# Reading the interface of a YabP minibinder

The starting design is a helical, 90-residue minibinder set against the bacterial sporulation protein YabP. All structures and outcomes here are computed predictions, not experimental measurements.

Target sequence: MEDKKHNLSIESRNHLSTSGVKDIYSFDENKVVLDTTLGTLTIIGEGLHINKLNIDDGNLVVQGNISSCEYSESKNIRERGKGFFKKVFK

Starting design: PSEAEKIIDKIEKILEKMGDEAKEMLKTLKKIKKNVGKDPEAVIKLLKEFLKELEKHSESEDFNDLLKPYVKFRNKFREEFPEAYIAINQ

Co-folded model of the target and the binder:
């Protein structure tokens, strides 16, 4: 399957447009973590919110006060699952 | 009452306040609620459907108030049932 090209554009530190996004790993007002075709992208800031989301096309926009953007290698997350859903399935 | 149920109830209340424009999302959410204790693969599929419906409301003032808890629920569900997630996304 052909990988989509990842682009990142930031205007005025308050408007971030990106492509090649495969998934949203985490999202709150201070942190957005994205899986992209070029690795995990972590966006740190204040008042962050997502607009213009299209996961099938891999496009999204983040708005708010952006402090940093960092790429890291995609890694296996070694987390011990708590029984978040165990009540429902037992 | 589980944390998963509290997140779903929060989303449901927001959708009910939105009225007729959120009618299809509410139907999908109710299907998710019915299947959470029964069929994790069905829940993964329904969560994908919910996101596609939510994308259509990206201009709504409620969009981020829905997206944030949705991402939290979906990600915890994937962590609890990784085999179901892999099966659907293979």
């Amino acid at each position: 399957m052909e990988d989509k090209k990842h682009n990142l554009s930031i205007e005025s530190r308050n408007h971030l447009s990106t492509s090649g996004v495969k998934d949203i790993y985490s999202f709150d007002e201070n942190k957005v973590v994205l899986d992209t075709t070029l690795g995990t992208l972590t966006i740190i800031g204040e008042g962050l919110h997502i607009n213009k989301l299209n996961i099938d096309d891999g496009n999204l926009v983040v708005q708010g006060n952006i402090s940093s953007c960092e790429y890291s290698e995609s890694k296996n997350i070694r987390e011990r699952g708590k029984g978040f859903f165990k009540k429902v399935f037992k | 009452p589980s944390e998963a149920e509290k997140i779903i109830d929060k989303i449901e209340k927001i959708l009910e306040k939105m009225g007729d424009e959120a009618k299809e999302m509410l139907k999908t959410l109710k299907k998710i609620k019915k299947n959470v204790g029964k069929d994790p693969e069905a829940v993964i599929k329904l969560l994908k459907e919910f996101l596609k419906e939510l994308e259509k409301h990206s201009e709504s003032e409620d969009f981020n108030d829905l997206l944030k808890p949705y991402v939290k629920f979906r990600n915890k569900f994937r962590e609890e049932f990784p085999e179901a997630y892999i099966a659907i996304n293979q």

The binder's helix 4 lies across the target strands carrying D23 to D28 and H49 to N54, while helix 3 meets target L53 to I55. Residues from helices 1 and 4 and the binder's loops gather around a target loop bearing F84, F85 and F89.

Each trial alters the best design so far, and its swaps carry forward only if the prediction improves. Swaps always name binder residues.

## Around the target's aromatic loop and L53

Trial 1. Binder S2, in a loop, grazes target F84 and K87. Is S2Q a help, a hindrance, or neither for binding?

Result: Neither, by prediction. Q2 finds no lasting partner, which suggests this peripheral site contributes little. Elsewhere, binder V71 picks up target S26.

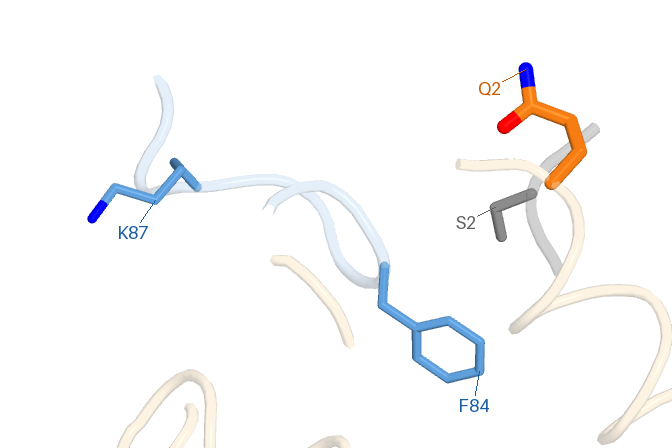
S2Q beside target F84 and K87, with the old side chain gray, the new one orange and target residues blue. These views use one predicted model apiece and draw its polar contacts as dashes; some don't hold up in repeat predictions, and the text doesn't count them.

Trial 2. A4 in helix 1 rests on target F84 and F85. E55 in helix 3 lies against target L53 and N54 and hydrogen-bonds to the I55 backbone. What would you expect A4G+E55R to do to binding strength?

Result: Probably weaken it. The model cannot place the binder reliably. Glycine may loosen helix 1, and arginine cannot accept a hydrogen bond as glutamate does; either could be responsible.

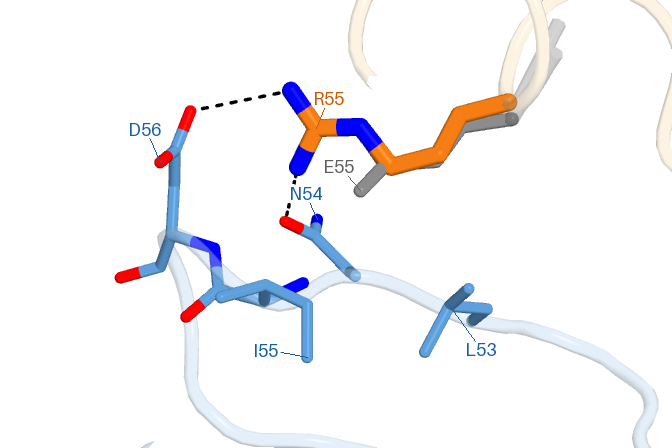
E55R with target L53, N54, I55 and D56.

Trial 3. Binder A4 touches target F84 and F85, and E80 in helix 4 also meets F85. Does A4V+E80K affect binding?

Result: It doesn't appear to in the model. The binder shifts, and neither new residue holds a contact, suggesting these loop contacts are dispensable.

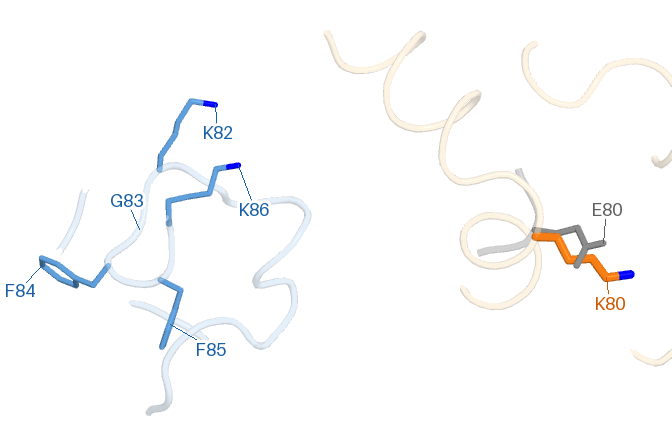
E80K with target residues K82 to K86.

Trial 4. Is E80M alone, replacing the binder glutamate that leans on target F85, bad news for binding?

Result: No, the prediction is neither good nor bad. M80 has no stable partner, and binder A4, F73 and K76 lose target F85, apparently at little cost.

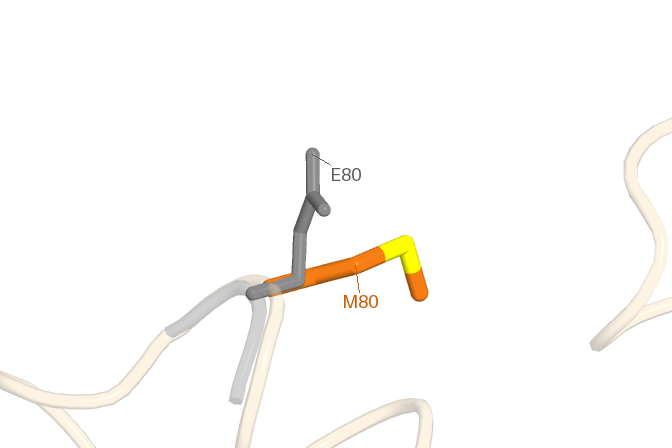
E80M, with the old binder laid onto the new pose.

Trial 5. In helix 4, F63 nestles against target I50 and L53, and E80 against target F85. Is the binder improved by F63D+E80K?

Result: It appears not; predicted binding worsens. No dependable arrangement emerges. Putting a charge against a hydrophobic patch is the likelier cause, since trial 3 tolerates E80K, but F63D is not tested alone.

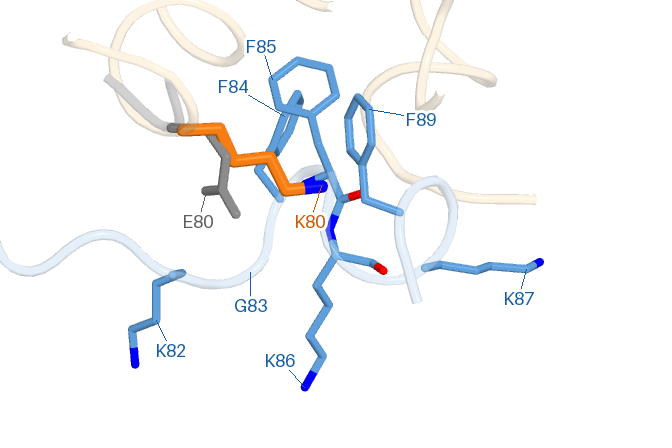
E80K laid onto the earlier design's pose, near target F84, F85 and F89.

## Helix 4 and the target's strands

Trial 6. Binder R74 and R78 both form salt bridges with target D23, and R74 hydrogen-bonds to the target's I24 backbone. What is your verdict on R74G+R78A: help, hindrance, or neither?

Result: Neither, really, as modelled. The smaller residues only skim the target loop. The binder shifts, bringing its L47 onto target F84 and its Y70 and V71 onto target F85, which may offset the lost polar bonds.

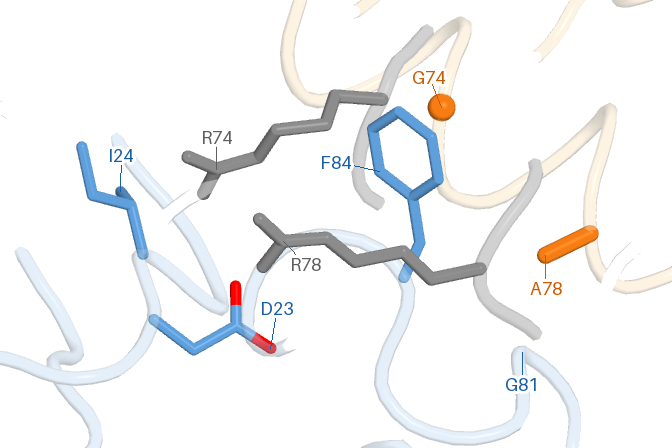
R74G+R78A with target D23, I24, G81 and F84.

Trial 7. Binder A4 contacts target F84 and F85, while binder F81, just past helix 4, contacts target F85 and F89. What might A4I+F81N do to binding?

Result: Probably nothing, the model suggests. The binder repositions and both sites disengage, again hinting that the loop allows several arrangements.

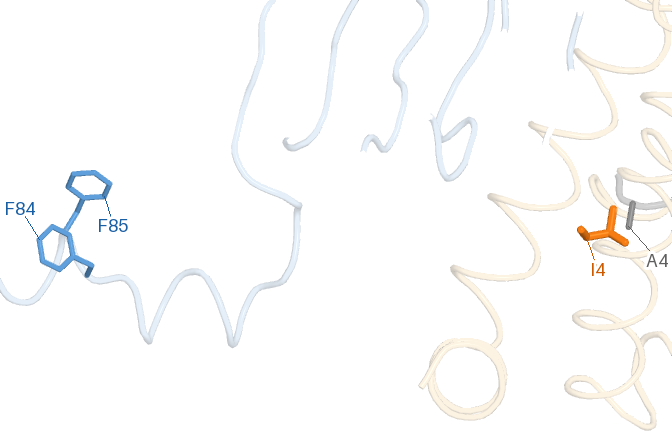
A4I with target F84 and F85.

Trial 8. K52 in helix 3 brushes target D56. K68 in helix 4 lies on target F27 and forms a salt bridge with target E29. Does K52N+K68Y affect binding?

Result: It seems to: predicted binding weakens. N52 still brushes D56, while Y68 meets target F27 and D28 without the salt bridge. The bulky, neutral ring may suit this acidic edge poorly, though the swaps' effects cannot be separated.

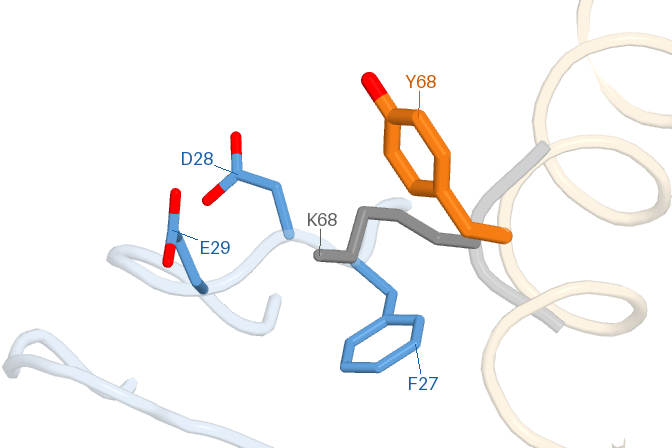
K68Y with target F27, D28 and E29.

Trial 9. Binder R74 holds target D23 and the I24 backbone, and binder K76 rests on target F84 and F85. Is R74K+K76L bad news for binding?

Result: No, it is predicted to be good news, and both swaps are kept. K74 preserves both polar bonds, while L76 has no settled contact. Binder V71, R78 and Y85 gain contacts with target S26, Y25 and D23 respectively. The pair may seat the helix better along the strand.

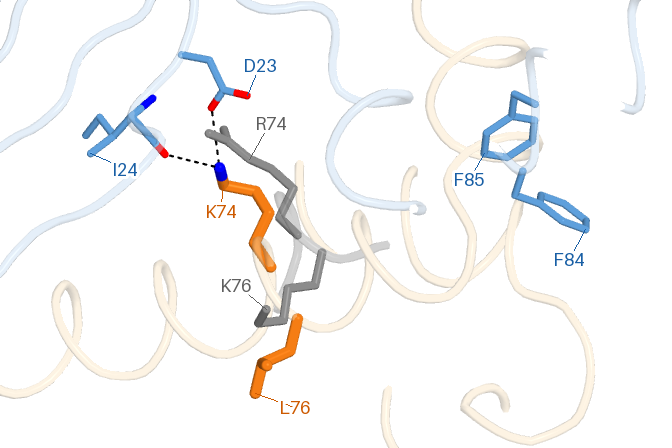
R74K+K76L with target D23, I24, F84 and F85.

Trial 10. Binder N64 touches target F27 and H49 and hydrogen-bonds to the I50 backbone, while binder N75 grazes target Y25. Does N64H+N75H improve the binder?

Result: It appears not; predicted binding worsens sharply. H75 settles against Y25, but H64 retains only H49. Losing the backbone bond and F27 contact is a plausible cause, although H75 may contribute.

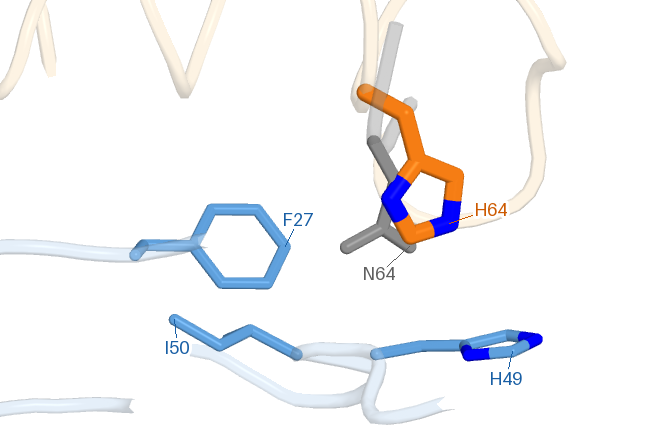
N64H with target F27, H49 and I50.

Trial 11. Binder N75 only just reaches target Y25. Would you call N75S a help, a hindrance, or neither?

Result: Neither, in the prediction. S75 makes the same glancing contact, so a small polar residue seems sufficient, even though binder K74 loses its bond to the target's I24 backbone.

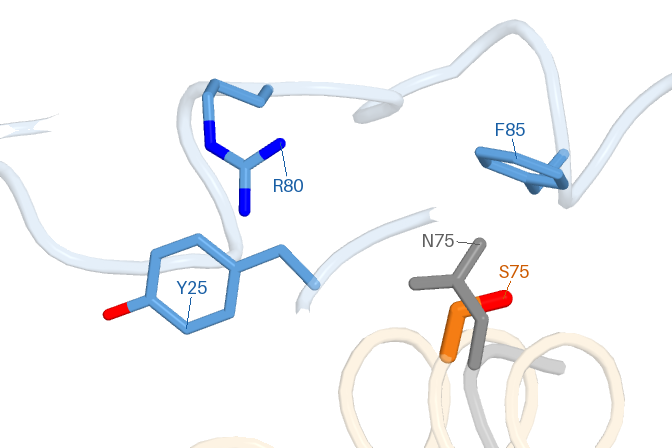
N75S with target Y25, R80 and F85.

Trial 12. Binder K68 lies against target F27 and E29, pairing with the latter's charge; the binder's terminal Q90 has no regular partner. What do you expect K68R+Q90N to do to binding?

Result: Probably nothing, as computed. N90 stays free. R68 keeps F27 and trades the salt bridge for a hydrogen bond to the target's L48 backbone, perhaps an even exchange.

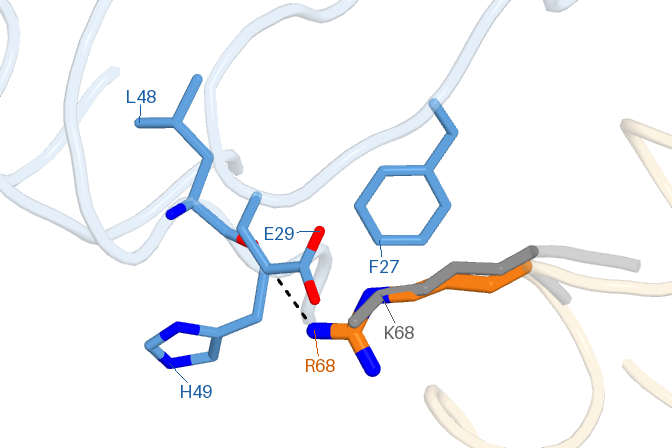
K68R with target F27, E29, L48 and H49.

Trial 13. Binder V71 sits among target I24, S26 and F27. Does V71L affect binding?

Result: It seems to: modelled binding weakens. L71 touches the same residues, so the contacts offer no explanation. The longer side chain may fit this spot less comfortably.

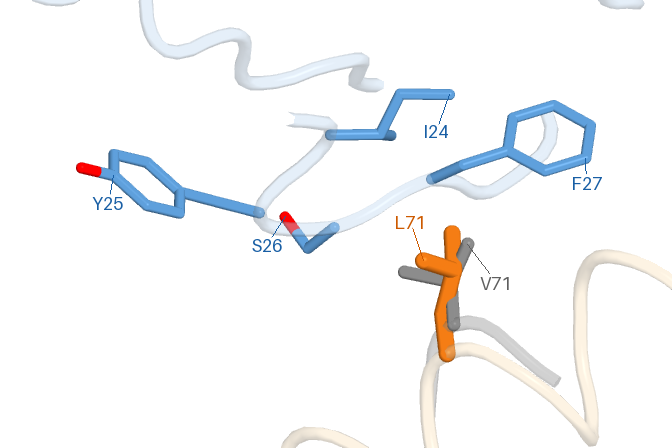
V71L with target I24, Y25, S26 and F27.

## The flanks of the interface

Trial 14. Y70 in helix 4 has no persistent target contact. Y85 in helix 5 hydrogen-bonds to target D23 and touches target I77. Is Y70F+Y85W bad news for binding?

Result: No, the prediction is good news, and both swaps carry forward. F70 remains unengaged, W85 merely grazes D23, and binder A4 gains target V88. These contacts do not readily explain the improvement.

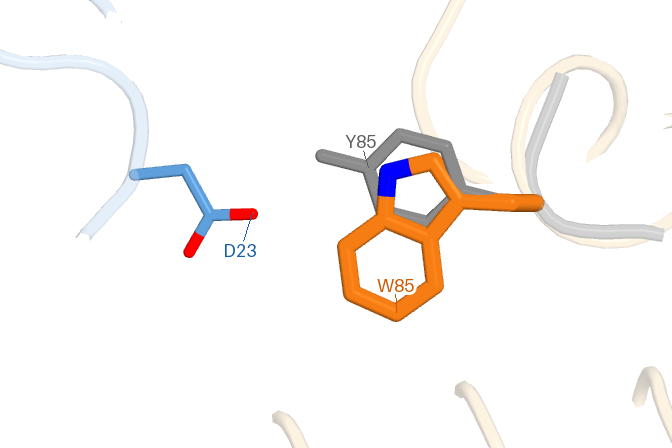
Y85W near target D23, with the old binder laid onto the new pose.

Trial 15. S58, in the binder loop after helix 3, lightly touches target N51. Is the binder improved by S58V?

Result: It appears so in the model, and V58 joins the best design so far. It rests against target N51 and K52, probably because its branched hydrocarbon covers the nonpolar parts of those residues better than serine can.

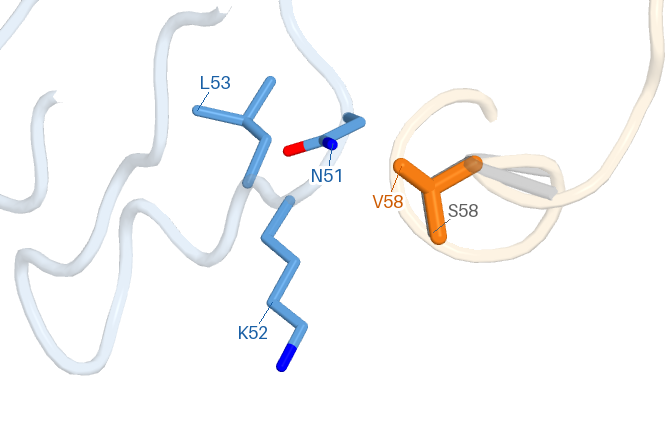
S58V with target N51, K52 and L53.

Trial 16. Binder E55 lies along target L53 to I55, and binder E80 against target G83 and F85. They hydrogen-bond to the I55 and G83 backbones respectively. Is E55N+E80F a help, a hindrance, or neither?

Result: A predicted hindrance. The binder shifts, N55 keeps only L53 and I55, and F80 finds no lasting partner. Both backbone bonds disappear, as does binder K52's salt bridge to target D56, which together may explain the decline.

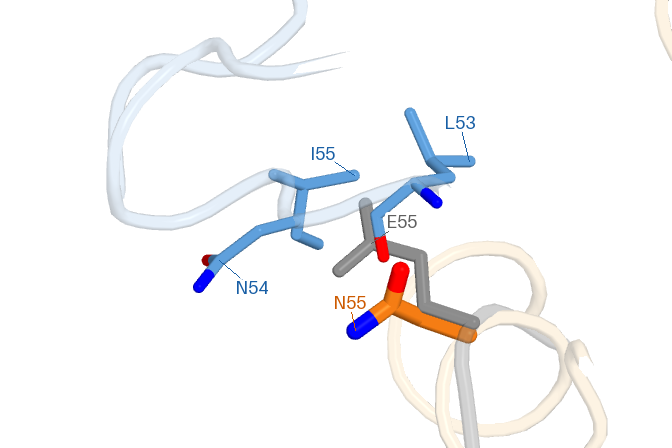
E55N with target L53, N54 and I55, the old binder laid onto the new pose.

Trial 17. E5 in helix 1 touches target F89, and binder K74 bonds to target D23 and the I24 backbone. What would you expect E5M+K74L to do to binding strength?

Result: Probably weaken it greatly, according to the model. Neither new residue engages the target, although binder R78 takes over both polar bonds. Leucine's inability to make those bonds may matter, but trial 6 loses them without penalty, so the surrounding sequence or E5M may also count.

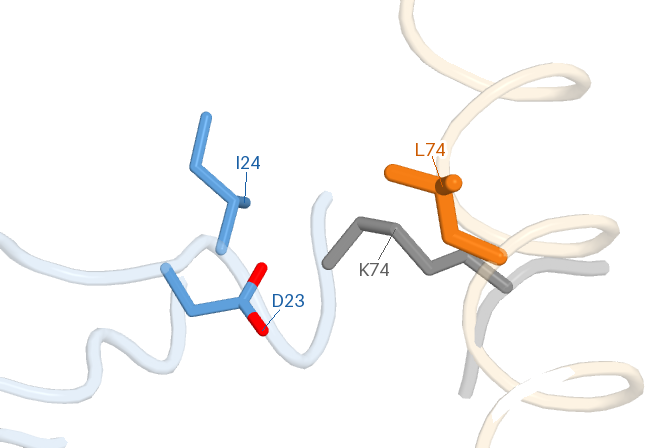
K74L with target D23 and I24.

Trial 18. E24 in the binder's helix 2 makes no sustained contact with the target. Does E24P affect binding?

Result: It doesn't appear to, by prediction. P24 is equally uninvolved. Proline often disrupts helices, but this site outside the interface seems to tolerate it.

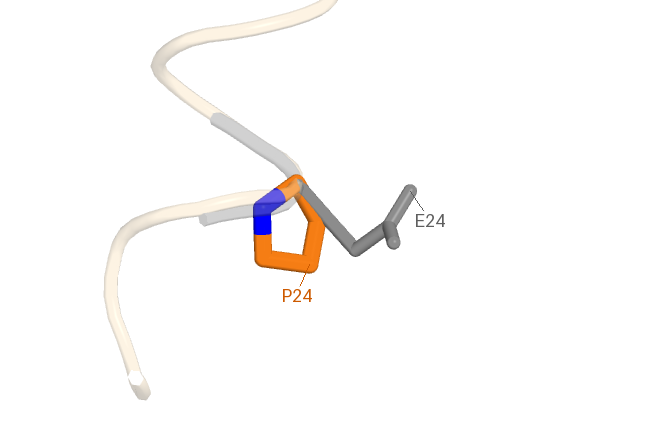
E24P, with the old binder laid onto the new pose.

## The whole interface

The overall best design comes from trial 15 and carries S58V+Y70F+R74K+K76L+Y85W. It is predicted to bind far better than the start, with a confidently modelled interface.

Final design: PSEAEKIIDKIEKILEKMGDEAKEMLKTLKKIKKNVGKDPEAVIKLLKEFLKELEKHVESEDFNDLLKPFVKFKNLFREEFPEAWIAINQ

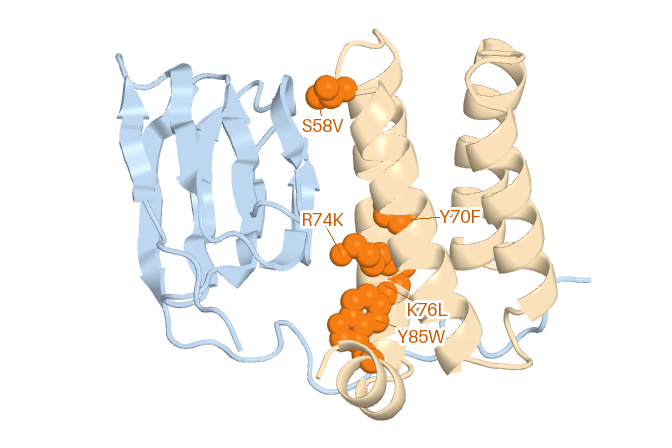
The final complex, with the target pale blue, the binder pale orange and side chains that differ from the start as orange spheres.

The predictions favor a helix fitted closely to YabP's strands. Hydrophobic binder residues F63, L67 and V71 cover target I24, F27, I50 and L53, with valine preferred over leucine at 71. Valine at binder position 58 extends the contact to target N51 and K52.

Around that core, they favor polar side chains that reach the target's backbone or acidic groups: glutamate at binder position 55, asparagine at 64, lysine or arginine at 68, and lysine at 74. Support for K74 comes jointly with L76, and for F70 jointly with W85. Contacts with the target's aromatic loop look more negotiable, often changing at no predicted cost.

Besides leucine at 71, the predictions argue against a charge at binder position 63, aromatic rings at 64 or 68, leucine at 74, and giving up the backbone bond at 55. Each of those further warnings rests on paired swaps, so the partner swap may share the blame.